Q: The target is a DUF6150 family protein from Alteromonadaceae, possibly a single domain of it: MRVFQTFNQGEAHYIAYITQDVSQADLCVYITKNQGLAYGENRWFITNNKTQTDKTLFFGSRGSAQLVVCFVNSPALAGWQRNHPLQGKLCRF

The starting binder is an antibody Fv: VH: EVQLVQSGPELKKPGASVKVSCKASGYTSTNAIINWVRQAPGQGLEWMGWIDIATGKPTYADDFKGRFVFSLDTSVSTAYLQISSLKAEDTAVYYCEREDDYINWGQGTLVTVSS VL: DIQVTQSPSSLSASVGDRVTITCITSTDIGTDLNWYQQKPGKVPKLLISGTKFLEPGVPSRFSGSGSGTDFTLTISSLQPEDVATYYCLQVEKPPYTFGQGTKVEIK

Computed backbone of the complex, before any changes:
């Protein structure tokens, strides 16, 4: 998923909370530096440039978040940790 | 820059085993996966599965559960594909592909299974 | 599993022709489709990732487009060195699935 990071909560498709605790995450995410390799919902390319992005995210508080994410260091560690309403729909409009 | 060098061609009889190696150079063996891809003679490409370099945990496509085993030796930056109980239909070129923020292919290893 | 149908299976065109190759997937994969080139006797080479992102060193005559289930690789002006088999690969979810390939030849 190619993500435009906004600092304006009102324009975001989703609000996400970043946790350092895998046990609290809905989704473990691998951050790639190659936008072409940002496969599916589990591998993200994050940019402040809206050009050629799939979704706009605001990284905010847990209380406002629709999604709790944990960043991981390997693509193979990325994935949904639990059933979630956005599973299979995260990259879709 | 990462380069992958695979072991040389193998000629085997049905029922034998083979172990294909895929040695990486120019990198540390973490935060990546190794995909394995099969190409039978005159045929298309087929994804077999991957192995996670950090954990050594393999994932197999359904058709490759059983006789096909992925493994690692991180001390020599090498991934392995072992095929047991070889059949004539296992005759193919086997490619390793390393994936992180870049994609790098090995040169392929021809395995021929013939009586 | 996500099925990928690639068409045509082969084509023959003249140098300078515009060539298009199509992949259709059985389910919506967003833009999670790669294109590979395999020249005769060579290893596969990634041309395009994420539907439209050209890999370094790939000539600008190659382009990719599509989303959802319908995807196209275009060669705007076919060159002799483009003689190869082209494969698409869906990378939305495992098991990853190749198209059956399109063999491109010069008339």
């Amino acid at each position: 998923m190619r993500v435009f990071q906004t600092f304006n909560q009102g324009e975001a498709h989703y609000i996400a909370y970043i946790t350092q605790d895998v046990s609290q995450a809905d989704l473990c995410v691998y951050i790639t530096k190659n936008q072409g390799l940002a496969y599916g919902e589990n591998r993200w390319f994050i940019t402040n440039n809206k050009t050629q992005t799939d979704k706009t995210l605001f990284f905010g508080s847990r209380g406002s978040a629709q999604l709790v994410v944990c960043f991981v260091n390997s693509p193979a560690l990325a994935g949904w940790q639990r059933n979630h309403p956005l599973q299979g729909k995260l990259c879709r409009f | 820059e990462v380069q992958l060098v695979q072991s040389g061609p193998e000629l085997k009889k049905p029922g034998a085993s083979v172990k294909v190696s895929c040695k990486a150079s120019g990198y540390t063996s973490t935060n990546a996966i190794i995909n394995w891809v099969r190409q039978a003679p005159g045929q298309g490409l087929e994804w077999m599965g991957w192995i996670d370099i950090a954990t050594g945990k393999p994932t197999y496509a359904d058709d490759f559960k059983g006789r096909f085993v992925f493994s690692l030796d991180t001390s020599v930056s090498t991934a392995y594909l072992q095929i047991s109980s070889l059949k004539a239909e296992d005759t193919a070129v086997y490619y390793c592909e390393r994936e992180d923020d870049y994609i790098n292919w090995g040169q392929g290893t021809l395995v021929t299974v013939s009586s | 599993d996500i099925q990928v149908t690639q068409s045509p299976s082969s084509l023959s065109a003249s140098v300078g022709d515009r060539v298009t190759i199509t992949c259709i997937t059985s389910t919506d994969i967003g833009t999670d489709l790669n294109w590979y080139q395999q020249k005769p006797g060579k290893v596969p080479k990634l041309l395009i990732s994420g539907t439209k992102f050209l890999e370094p060193g790939v000539p600008s005559r190659f382009s990719g487009s599509g989303s959802g289930t319908d995807f196209t690789l275009t060669i705007s002006s076919l060159q002799p060195e483009d003689v190869a088999t082209y494969y698409c690969l869906q990378v939305e979810k495992p098991p990853y699935t190749f198209g059956q390939g399109t063999k491109v030849e010069i008339k």

Where do they meet?

A: Mainly along the target's stretch from Thr32 to Arg43, with further contacts at Arg2, Arg92 and Asn73 to Ala76. Every structure and binding outcome here is computed rather than measured. Numbering runs sequentially along each chain. Binder residues are marked heavy or light, and the rest are the target's.

Q: If we introduce light D32G/S49L/F53W/Y96F, should we expect improvement?

A: No, expect a steep decline. Originally, light Asp32 hydrogen-bonds to Gly40's backbone, light Tyr96 bonds to Arg43, and light Ser49 and Phe53 rest against Gly36. The mutations remove both bonding groups and add bulk, which may be why no reliable pose emerges.

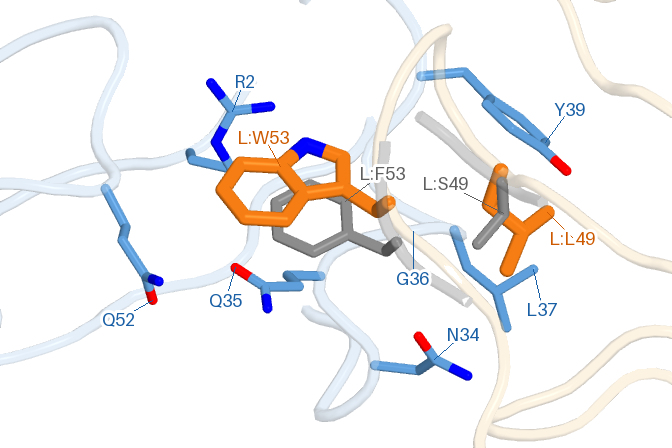
Light F53W/S49L near Arg2, Gln35 and Gly36, with old side chains gray, new ones orange and target residues blue. Only one of the repeated predictions is pictured each time, with dashes for its possible hydrogen bonds; the description keeps to bonds found in a majority of the models.

Q: Does light F53R compromise recognition?

A: Yes, predicted recognition suffers. The phenylalanine in CDR-L2 lies against Arg2, Gln35, Gly36 and Gln52. Arginine yields no dependable pose, perhaps because it replaces that ring with a positive charge near Arg2.

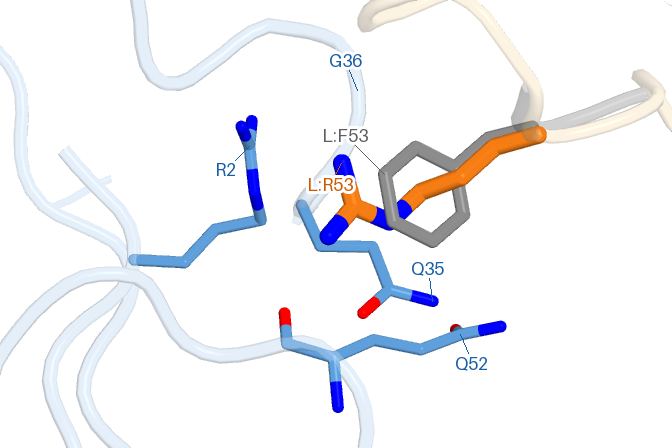
Light F53R, overlaid on the earlier pose, beside Arg2, Gln35, Gly36 and Gln52.

Q: In which direction does light K52R/V91A/Y96H push binding?

A: Nowhere; predicted binding stays about level. Light Ala91 touches Tyr39 as valine did, light His96 drops the Arg43 bond, and light Arg52 sits near the like-charged Arg2. That bond may be dispensable. The starting design remains the running best.

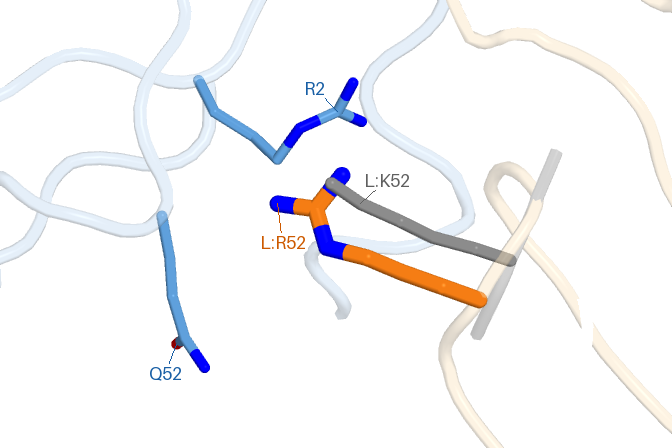
Light K52R beside Arg2 and Gln52.

Q: Does light V91P weaken the interaction?

A: No, it is predicted to tighten. Proline keeps valine's contact with Tyr39, and neighboring light Glu92 gains a hydrogen bond to Gly40's backbone. The ring plausibly holds CDR-L3 in a useful shape. This becomes the running best.

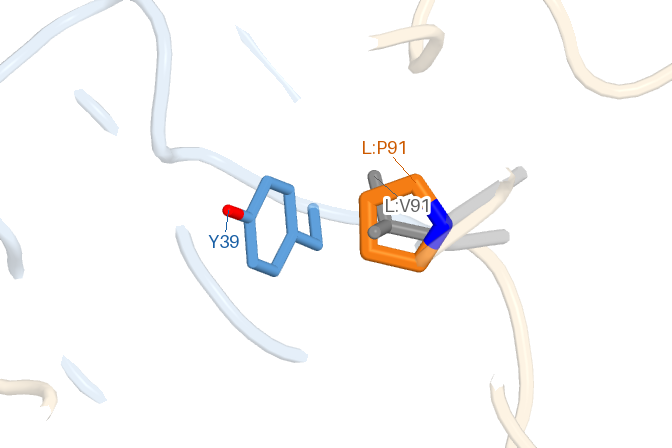
Light V91P beside Tyr39.

Q: Quick check on heavy D52S/D101S with light T31I/D32Y: gain, loss, or wash?

A: A large predicted loss. Heavy Ser52 loses the hydrogen bond to Ser74, light Ile31 the one to Arg2, and light Tyr32 bonds to Ala38's backbone instead of Gly40's. Heavy Ser101 keeps much of the aspartate's network but lets go of Asn34. Any of these could contribute.

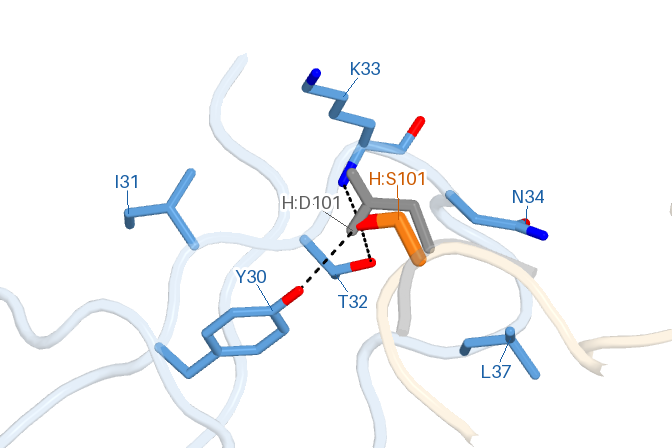
Heavy D101S beside Tyr30, Thr32, Lys33 and Asn34.

Q: Should we expect improvement from heavy E99D/D100N with light D32P/F53N?

A: No, expect a sharp decline. No trustworthy pose results, so explanations are tentative. Shortening heavy Glu99 could strain its salt bridge to Arg43, light Pro32 has no side-chain group to bond with Gly40, and light Asn53 lacks the ring that covered Arg2 and Gln35.

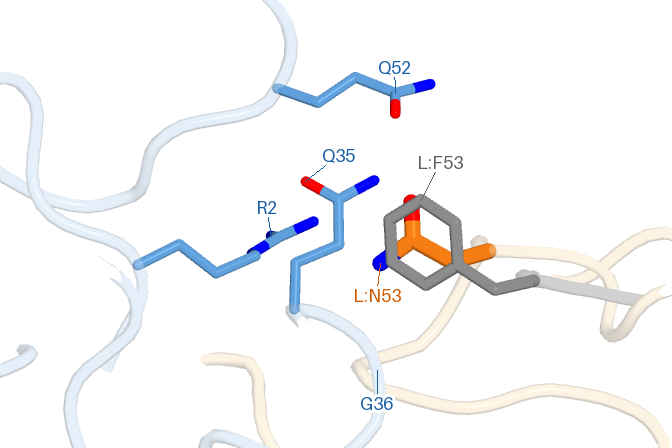
Light F53N near Arg2, Gln35 and Gly36.

Q: Does heavy A54G with light N34D/E92D/Y96R compromise recognition?

A: No, predicted recognition improves. Light Asp34 keeps the hydrogen bond to Tyr39 and now also presses against it, while light Asp92 trades the Gly40 bond for contact with Tyr39. Heavy Gly54 makes no lasting contact, but heavy Ile33 reaches Pro75. A closer fit around Tyr39 may outweigh placing light Arg96 near the like-charged Arg43. All four mutations join the running best.

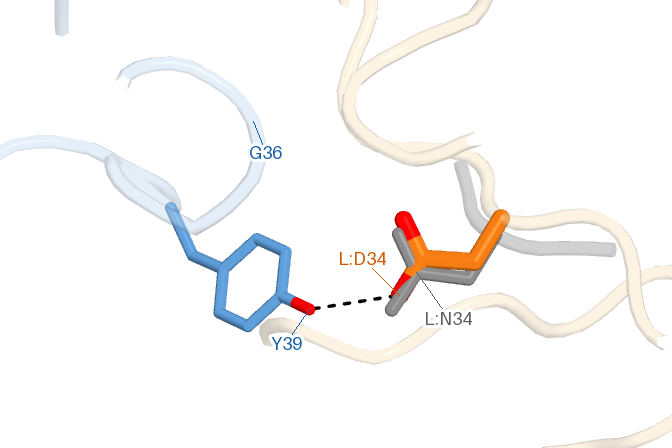
Light N34D beside Gly36 and Tyr39.

Q: Which way does heavy K57L with light D32S/P94L push binding?

A: Upward, in the prediction. Light Ser32 preserves the aspartate's Tyr39 contact and Gly40 bond, and neither leucine steadily touches the target. Elsewhere, heavy Ile33 shifts from Pro75 to Ala76, joined by heavy Trp50, while hydrogen bonds to Asn73 and Arg2 disappear. The new nonpolar packing may help, though no single mutation can be credited. This is now the running best.

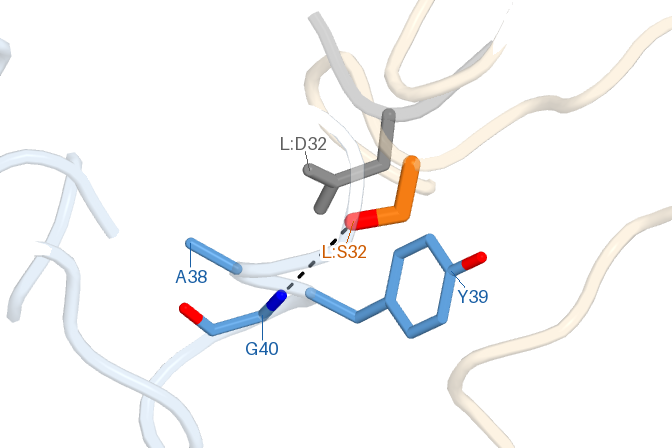
Light D32S beside Ala38, Tyr39 and Gly40.

Q: Does light S32Y weaken the interaction?

A: Yes, it is predicted to weaken greatly. Tyrosine touches Tyr39, Gly40 and Cys91 but forfeits serine's hydrogen bond to Gly40's backbone, and heavy Trp50 leaves Ala76. With only one mutation involved, this suggests the spot needs a compact polar group more than extra surface.

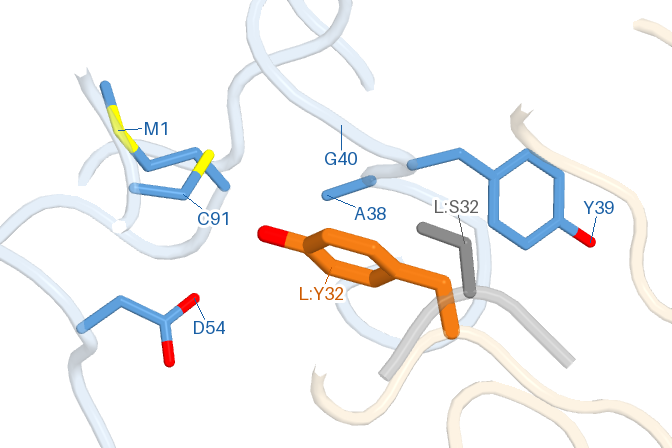
Light S32Y beside Tyr39, Gly40 and Cys91.

Q: Heavy Y102L with light D34G/D92Y: gain, loss, or wash?

A: A substantial predicted loss. Light Gly34 abandons both the bond and the packing with Tyr39, and light Tyr92 moves from Tyr39 to Gly40. Heavy position 102 only grazes Leu37 either way. Uncovering Tyr39 probably hurts, and heavy Ile33 and Trp50 also leave Ala76.

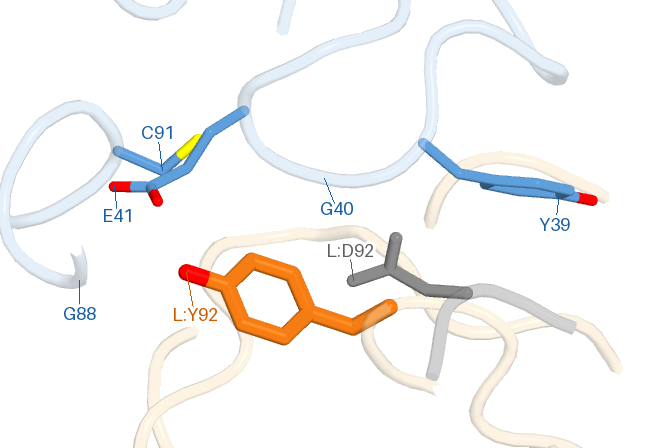
Light D92Y near Tyr39 and Gly40.

Q: If we introduce heavy D101Y with light S49A/K52R/D92E, should binding improve?

A: No, expect a large decline. Heavy Tyr101 in CDR-H3 still lies against the target, but loses the aspartate's hydrogen bonds to Tyr30, Thr32 and Lys33's backbone. The light mutations largely preserve their contacts, making that network the likeliest cause.

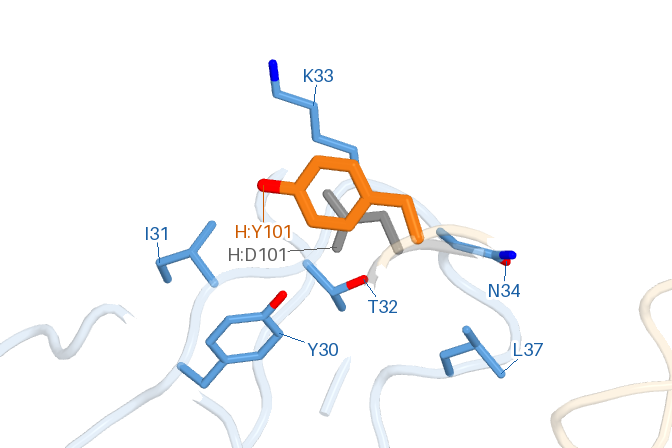
Heavy D101Y beside Tyr30, Thr32, Lys33 and Asn34.

Q: Does heavy D52P/I103L with light F53L/D92Q compromise recognition?

A: Yes, severely, according to the prediction. Heavy Pro52 gives up the Ser74 bond, light Leu53 keeps Gln35 but loses Arg2 and Gly36, and light Gln92 moves from Tyr39 to Gly40. Heavy Leu103 still meets Leu37, so it seems the least likely culprit.

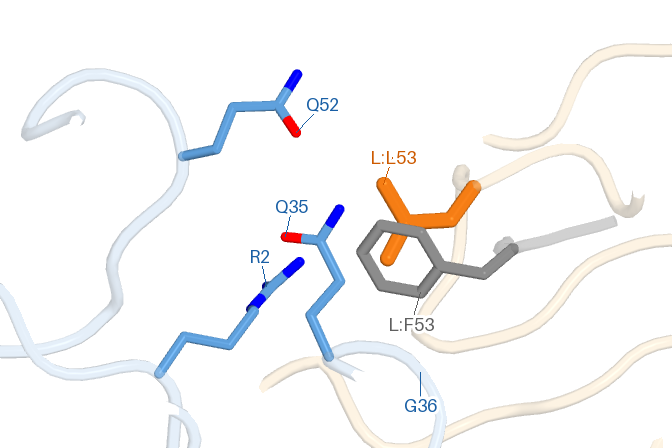
Light F53L near Arg2, Gln35 and Gly36.

Q: Where does heavy D52G/I103S with light D92T push binding?

A: Far downward, as modelled. Heavy Gly52 loses Ser74 and scarcely reaches Ala76, heavy Ser103 only brushes Leu37, and light Thr92 leaves Tyr39 for Gly40. The smaller heavy-chain residues probably leave gaps.

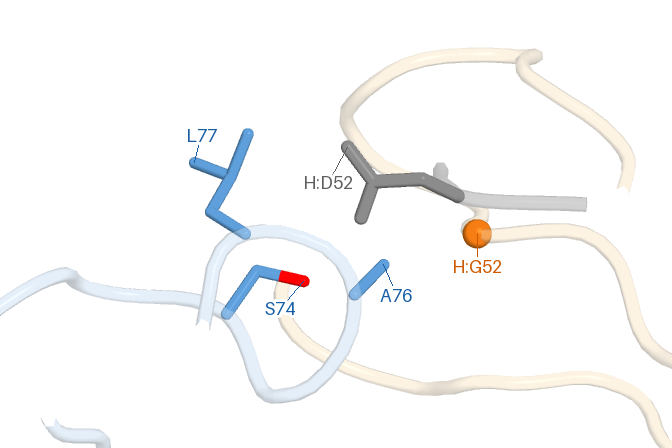
Heavy D52G near Ser74, Ala76 and Leu77.

Q: Does heavy T55M with light F53N/P91M weaken the interaction?

A: Yes, the predicted weakening is large. Light Asn53 hydrogen-bonds to Gln35 but leaves Arg2. Light Met91 retains Tyr39 without proline's rigidity, and heavy position 55 still hardly touches Leu77. Losing the two rings may cost more than a new salt bridge from light Asp92 to Arg92 repays.

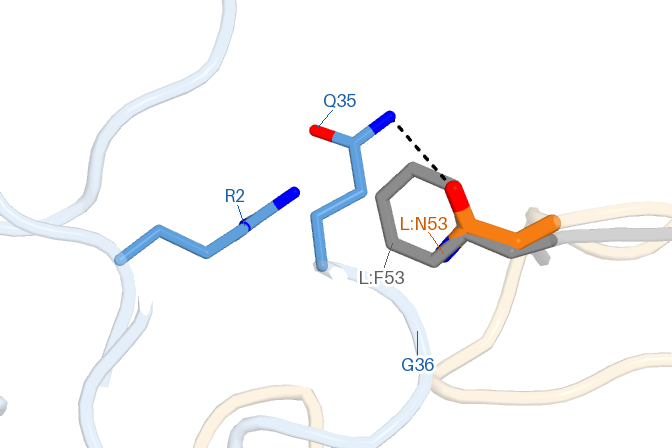
Light F53N beside Arg2, Gln35 and Gly36.

Q: Quick check on heavy N31S/D52W with light S32T/K52E: gain, loss, or wash?

A: A major predicted loss. Light Glu52 turns a like-charge encounter with Arg2 into a salt bridge, and heavy Ser31 shifts from Asn73 to Ser74. However, heavy Trp52 exchanges the Ser74 bond for packing on Pro75, heavy Ile33 and Trp50 leave Ala76, and light Thr32 misses the Gly40 bond. These losses may mask any benefit from the salt bridge.

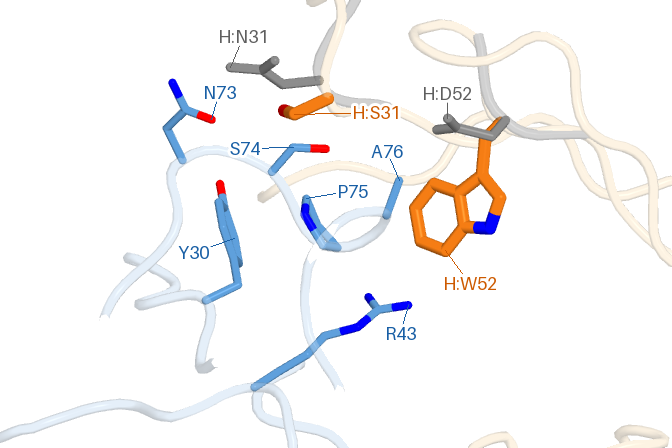
Heavy D52W/N31S near Asn73, Ser74, Pro75 and Ala76, with the old binder overlaid on the new pose.

Q: Which design is best overall?

A: The one with heavy A54G/K57L and light D32S/N34D/V91P/E92D/P94L/Y96R, predicted to bind far better than the start, with a confidently modelled interface: VH: EVQLVQSGPELKKPGASVKVSCKASGYTSTNAIINWVRQAPGQGLEWMGWIDIGTGLPTYADDFKGRFVFSLDTSVSTAYLQISSLKAEDTAVYYCEREDDYINWGQGTLVTVSS VL: DIQVTQSPSSLSASVGDRVTITCITSTDIGTSLDWYQQKPGKVPKLLISGTKFLEPGVPSRFSGSGSGTDFTLTISSLQPEDVATYYCLQPDKLPRTFGQGTKVEIK

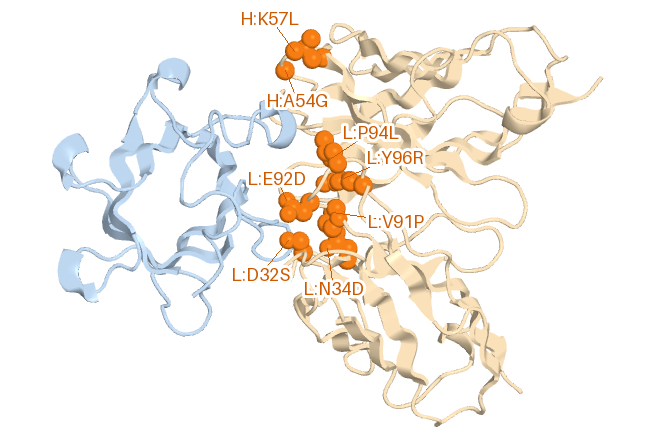
The final complex, with the target pale blue, the binder pale orange and side chains differing from the start as orange spheres.

Q: What does this target want from a binder?

A: The predictions favor a close fit around Tyr39 and Gly40: proline at light 91, aspartates at light 34 and 92, and a compact residue at light 32 that bonds to Gly40's backbone. They also favor light Phe53 across Arg2, Gln35 and Gly36.

On the heavy chain, they favor Asp101 bonding along Tyr30 to Asn34, Asp52 bonding to Ser74, and Glu99 pairing with Arg43, with nonpolar Ile103 against Leu37 and Ile33 and Trp50 against Ala76.

They disfavor trading short hydrogen-bonding side chains for bulky aromatics, trimming contacting residues to glycine, and replacing light Phe53. The single-mutation evidence is at light 32, 53 and 91; the other preferences are inferred from contacts and combined mutations.